Nanobody variants against a MurR/RpiR family regulator

The surface covered by this nanobody, on a MurR/RpiR family transcriptional regulator from Bacillaceae, took in one face of a helix, nonpolar side chains from nearby strands, and several loops with exposed backbone. The structures were all predicted, and every binding outcome was computed from them rather than measured.

Target sequence: MLPMLQQIQVNYHALSAAEKRIADYVMSAPEELANIHIKDLAAKCSVSVATITRFCRKVGAANFVEFKMSVRDSIRTEEEGGELIAEMESIYKAIIGGSRELINQDDIVQAATLLENANRIEIYGIGSSGLSGQEMKFRLMRMGMRVDCHIDSHTMVMNASLLTAADVVLAISNSGHTVDIQEAVALAKENGATVILLTNHEHTPLSEMADLLLLSFSPKPFYARGFLNAQLSIVHVLDLISLVLAQNEERAEARRKTLHALSQLKKI

Starting nanobody: QLQLVESGGGLVQAGGSMRLSCAASRNVANLVMGWHRQAPGKQRELVAKIMGKIINYADSVKGRFTISRDNTKNTVYLQMNSLKVEDTAVYYCAAWEGKAREWYWGQGTQVTVSS

Numbering runs sequentially along each chain, without an antibody scheme. At the start, the binder's CDR2 laid Met51 and Ile54 against the helix, while Lys49 hydrogen-bonded to the target. In CDR3, Trp96, Arg101 and Trp103 rested on target loops.

If the binder underwent N30R+I54V+I55N+R101G, the complex was predicted to form about as readily. Binder Arg30 gained a backbone hydrogen bond to target Asn117, and Val54 traded target Gln110 and Leu212 for Leu114. Binder Asn55 stayed peripheral, Gly101 lost contact with target Arg146, and Trp96 lost its hydrogen bond to Asn117. Gains and losses may have cancelled, and the starting design stayed.

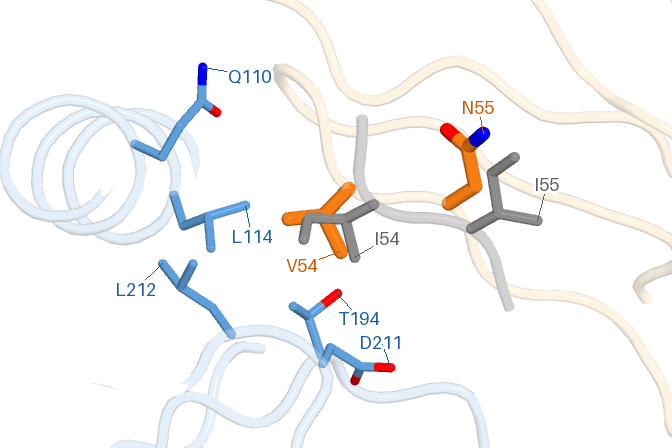
I54V+I55N near target Gln110, Leu114 and Asp211, with old side chains gray, new ones orange and target residues blue. Dashes in these pictures mark polar contacts in a single prediction; the text follows the consensus of the predictions, so the two can differ.

Following G52F, predicted binding was enhanced. The CDR2 glycine had only grazed target Gln110, whereas phenylalanine lay against Thr113, probably covering more of the helix. This mutation was kept.

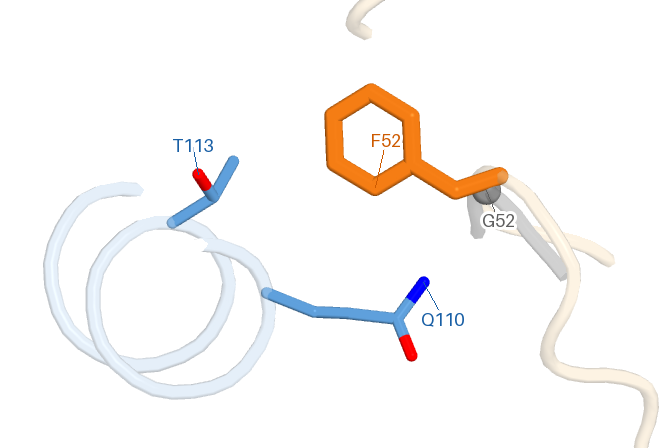
G52F beside target Gln110 and Thr113.

Within the binder, G98H+W103S greatly decreased the expected affinity. Gly98 had been marginal, but Trp103 had covered target Ala165 and Ala166. The candidate could not be placed reliably and was dropped. Losing that aromatic cover was a plausible cause, though replacing a flexible glycine could also have disturbed CDR3.

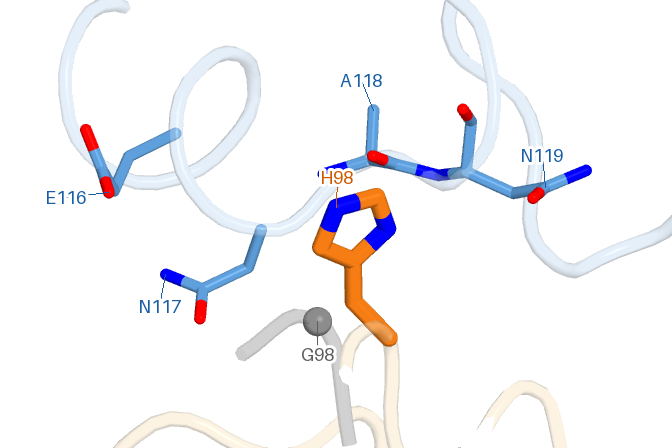
G98H near target Glu116, Asn117 and Asn119.

With the best design so far as the baseline, K49H lowered predicted affinity. Binder Lys49 had hydrogen-bonded to target Thr194 and the backbones of Ala165 and Gly192. No dependable binding arrangement emerged, but the shorter, stiffer histidine presumably could not reach the same partners. Lysine stayed.

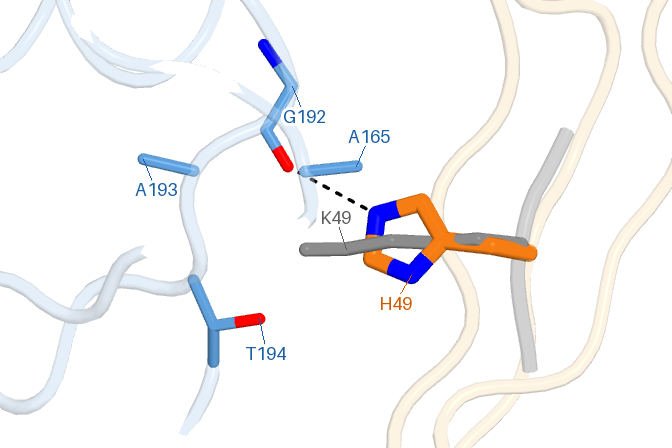
K49H with target Ala165, Gly192 and Thr194.

When E97D+W103Y was tried, modelled binding dropped. Binder Glu97 had made no lasting target contact, so the smaller ring over target Ala165 and Ala166 was the likelier cause. However, the complex was uncertain and the mutations were not tested separately. Neither was kept.

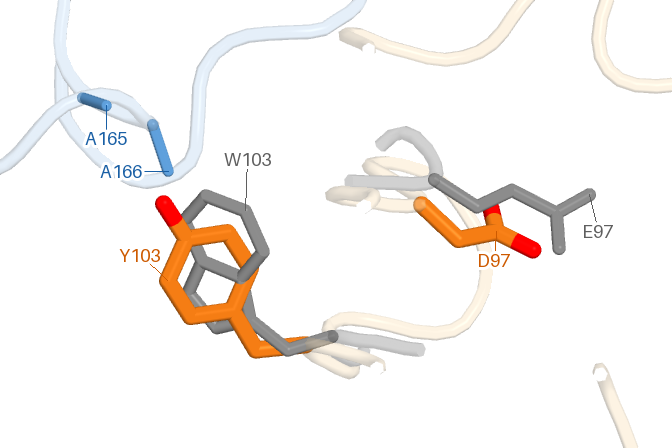
E97D+W103Y with target Ala165 and Ala166.

If the binder took on K49W+M51T+F52Y+R101W, the complex was expected to form far less readily. This removed the lysine's hydrogen-bonding amine, made two residues facing the helix more polar, and put a bulky ring where Arg101 had met target Arg146. Without a trustworthy structure, no single mutation could be blamed, and all were discarded.

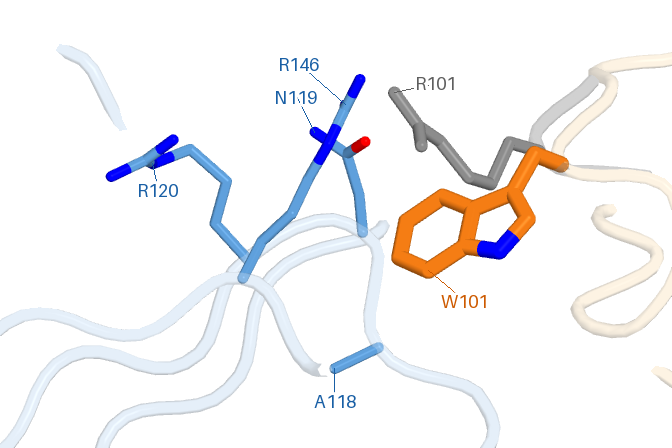
R101W, overlaid on the earlier design's pose, near target Asn119 and Arg146.

Following I54L, computed binding was enhanced. Binder Ile54 had touched target Gln110, Leu114, Asp211 and Leu212, and leucine retained only Gln110. Meanwhile, binder Met51 gained target Thr194 and Asp211, and Phe52 gained Leu114. The benefit may therefore have come from CDR2 settling differently. Leu54 was carried forward.

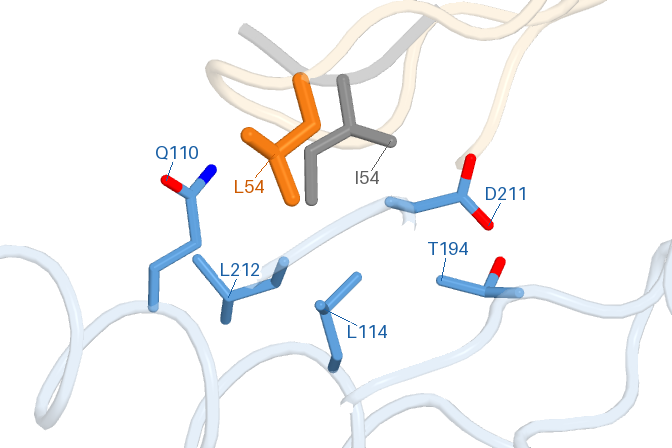
I54L among target Gln110, Leu114, Asp211 and Leu212.

The binder's L54H change sharply decreased its predicted affinity. Leucine had rested against target Gln110, and the candidate found no convincing placement. A polar ring probably suited this spot near target Leu114 less well than an aliphatic side chain, and leucine remained.

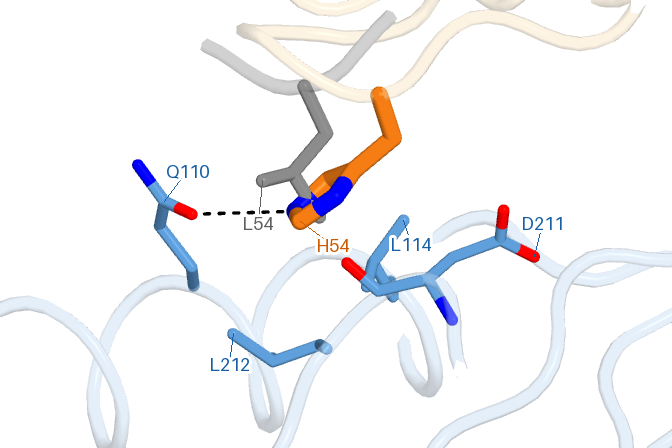
L54H near target Gln110, Leu114 and Asp211.

Against the best design so far, M51F greatly lowered modelled affinity. The flexible Met51 had fitted against target Thr194 and Asp211. A rigid ring may have been hard to accommodate next to binder Phe52, although the structure was too uncertain to show this. The candidate was set aside.

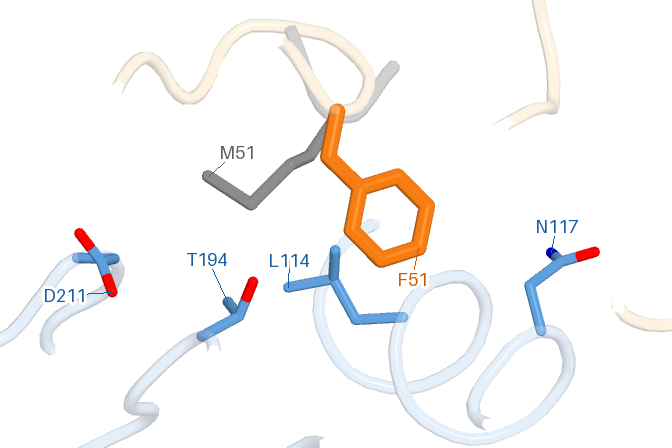
M51F with target Leu114, Asn117, Thr194 and Asp211.

When V32P+M51F+F52G+W96F was tried, predicted binding rose. Binder Phe51 now sat against target Leu114, Asn117 and Val168, while Gly52 gave up the previous ring's packing along the helix. In CDR1, Pro32 reached target Ala166, where valine had merely brushed Asn117. Binder Phe96 kept target Asn119 and Ala166 but lacked tryptophan's hydrogen bond, and Lys53 gained a backbone hydrogen bond to target Gln110.

Since M51F alone had done badly, its effect depended on the accompanying mutations. Removing the adjacent ring plausibly made room, but that was not isolated. All four were kept.

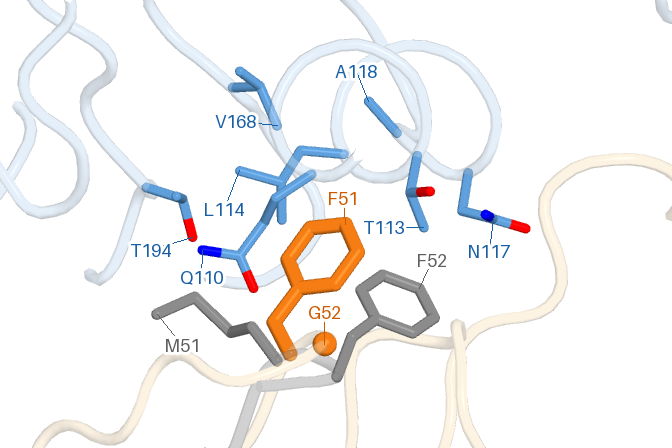
M51F+F52G with target Thr113, Leu114, Asn117 and Val168.

If the binder underwent M33V+L54I, the complex was predicted to form more readily. Binder Ile54 kept target Leu114 and Asp211 and let go of Gln110. Position 33 had no stable target contact before or after, but binder Leu31 now reached target Asn117, suggesting an adjustment of CDR1. Both mutations were carried forward, though the pair did not establish that isoleucine itself beat leucine here.

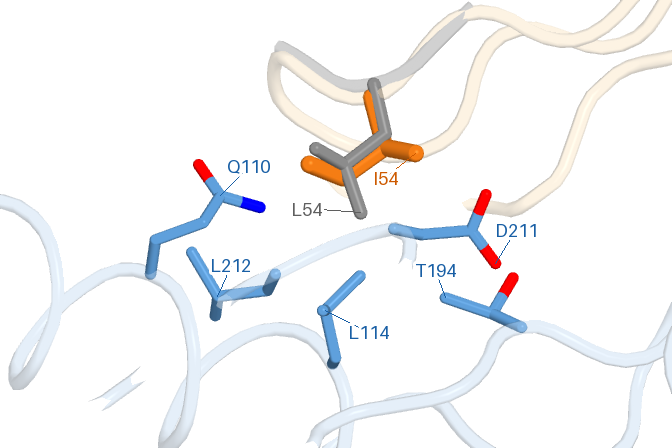
L54I near target Gln110, Leu114 and Asp211.

Following F51W+G52L+K53R+F96W, computed binding was reduced. Binder Trp51 added target Ala118 and Thr194, Leu52 lay along the helix, Arg53 formed a salt bridge with target Asp107, and Trp96 regained its hydrogen bond. Against that, the backbone hydrogen bonds from binder positions 30 and 53 disappeared. The extra bulk may have shifted the loops, and the candidate was dropped despite its added contacts.

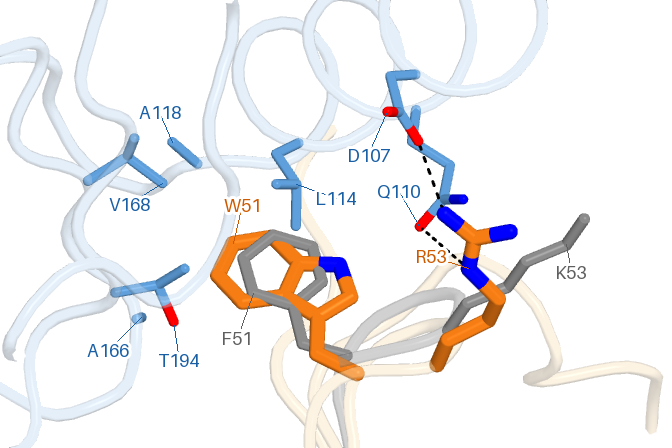
F51W+K53R with target Asp107, Gln110, Leu114 and Val168.

Within the binder, R101D decreased the expected affinity. Arg101 had lain against target Arg146 despite their like charges, and aspartate replaced this with a salt bridge. The contacts did not readily explain the loss. Perhaps the long side chain's packing was worth more than the ion pair. Arginine stayed.

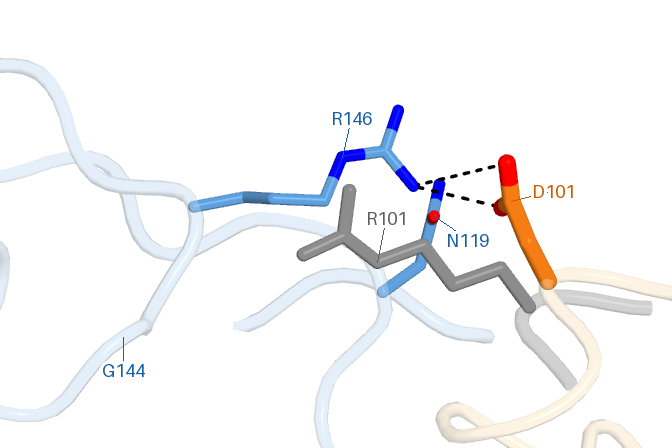
R101D beside target Asn119, Gly144 and Arg146.

Relative to the best design so far, N30L lowered predicted affinity. Both versions of this CDR1 residue touched target Thr113 and made a backbone hydrogen bond to Asn117, so the contacts offered no explanation. Asparagine was retained.

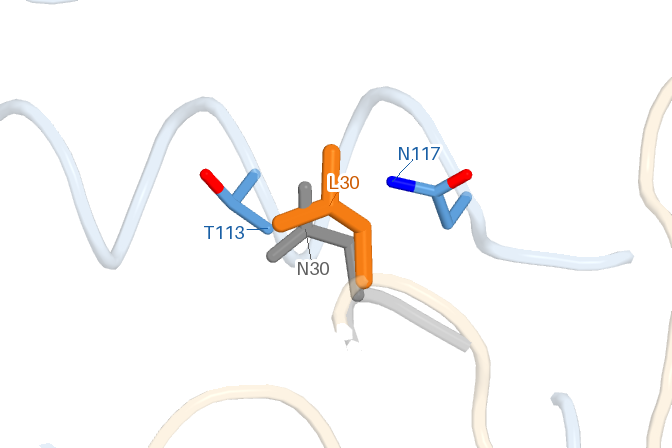
N30L beside target Thr113 and Asn117.

When F51I+N56Y was tried, modelled binding dropped steeply. Binder Ile51 kept target Leu114 but lost Asn117 and Val168. Tyr56 exchanged asparagine's hydrogen bond to target Asp211 for one to the Glu190 backbone and touched Gly192, while binder Lys53 lost its hold on Gln110. Either mutation could have unseated CDR2, and neither was kept.

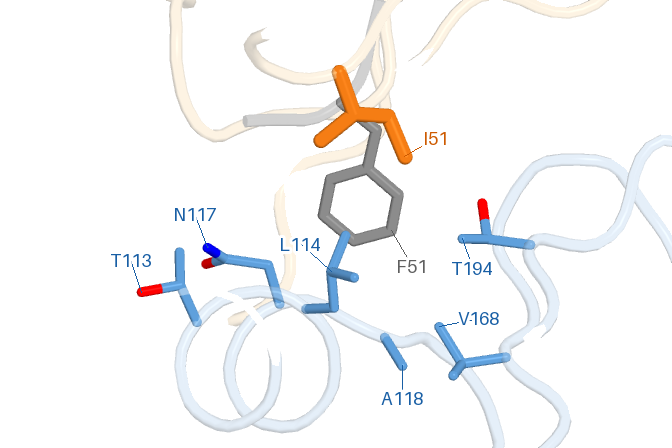
F51I with target Leu114, Asn117 and Val168.

The best design overall was the one reached with M33V+L54I. It differed from the start by V32P+M33V+M51F+W96F and was predicted to bind far better, with a confidently modelled interface.

Final nanobody: QLQLVESGGGLVQAGGSMRLSCAASRNVANLPVGWHRQAPGKQRELVAKIFGKIINYADSVKGRFTISRDNTKNTVYLQMNSLKVEDTAVYYCAAFEGKAREWYWGQGTQVTVSS

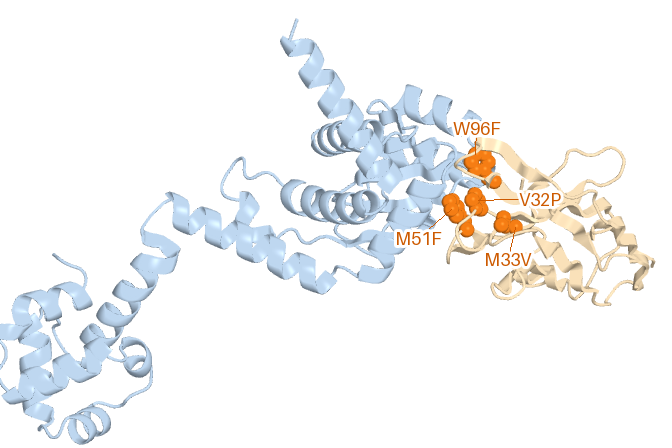
The final complex, with the target pale blue, the binder pale orange and side chains that differ from the start as orange spheres.

For this target, the predictions favored an interface centered on the binder's CDR2. It had Lys49 hydrogen-bonding to target Ala165, Gly192 and Thr194, Phe51 over Leu114, Asn117 and Val168 with glycine beside it at 52, and an aliphatic residue at 54. Binder Asn30, Lys53 and Asn56 supplied hydrogen bonds to target Asn117, Gln110 and Asp211, respectively. The rings of binder Pro32, Phe96 and Trp103 gathered around target Ala166, and Arg101 lay against Arg146.

The predictions disfavored histidine at binder position 49 or 54, leucine at 30, aspartate at 101, and phenylalanines at both 51 and 52. Candidates that shrank Trp103 or replaced Phe51 also fared worse, though always alongside other mutations. Extra contacts or a new salt bridge were not enough to ensure better predicted binding.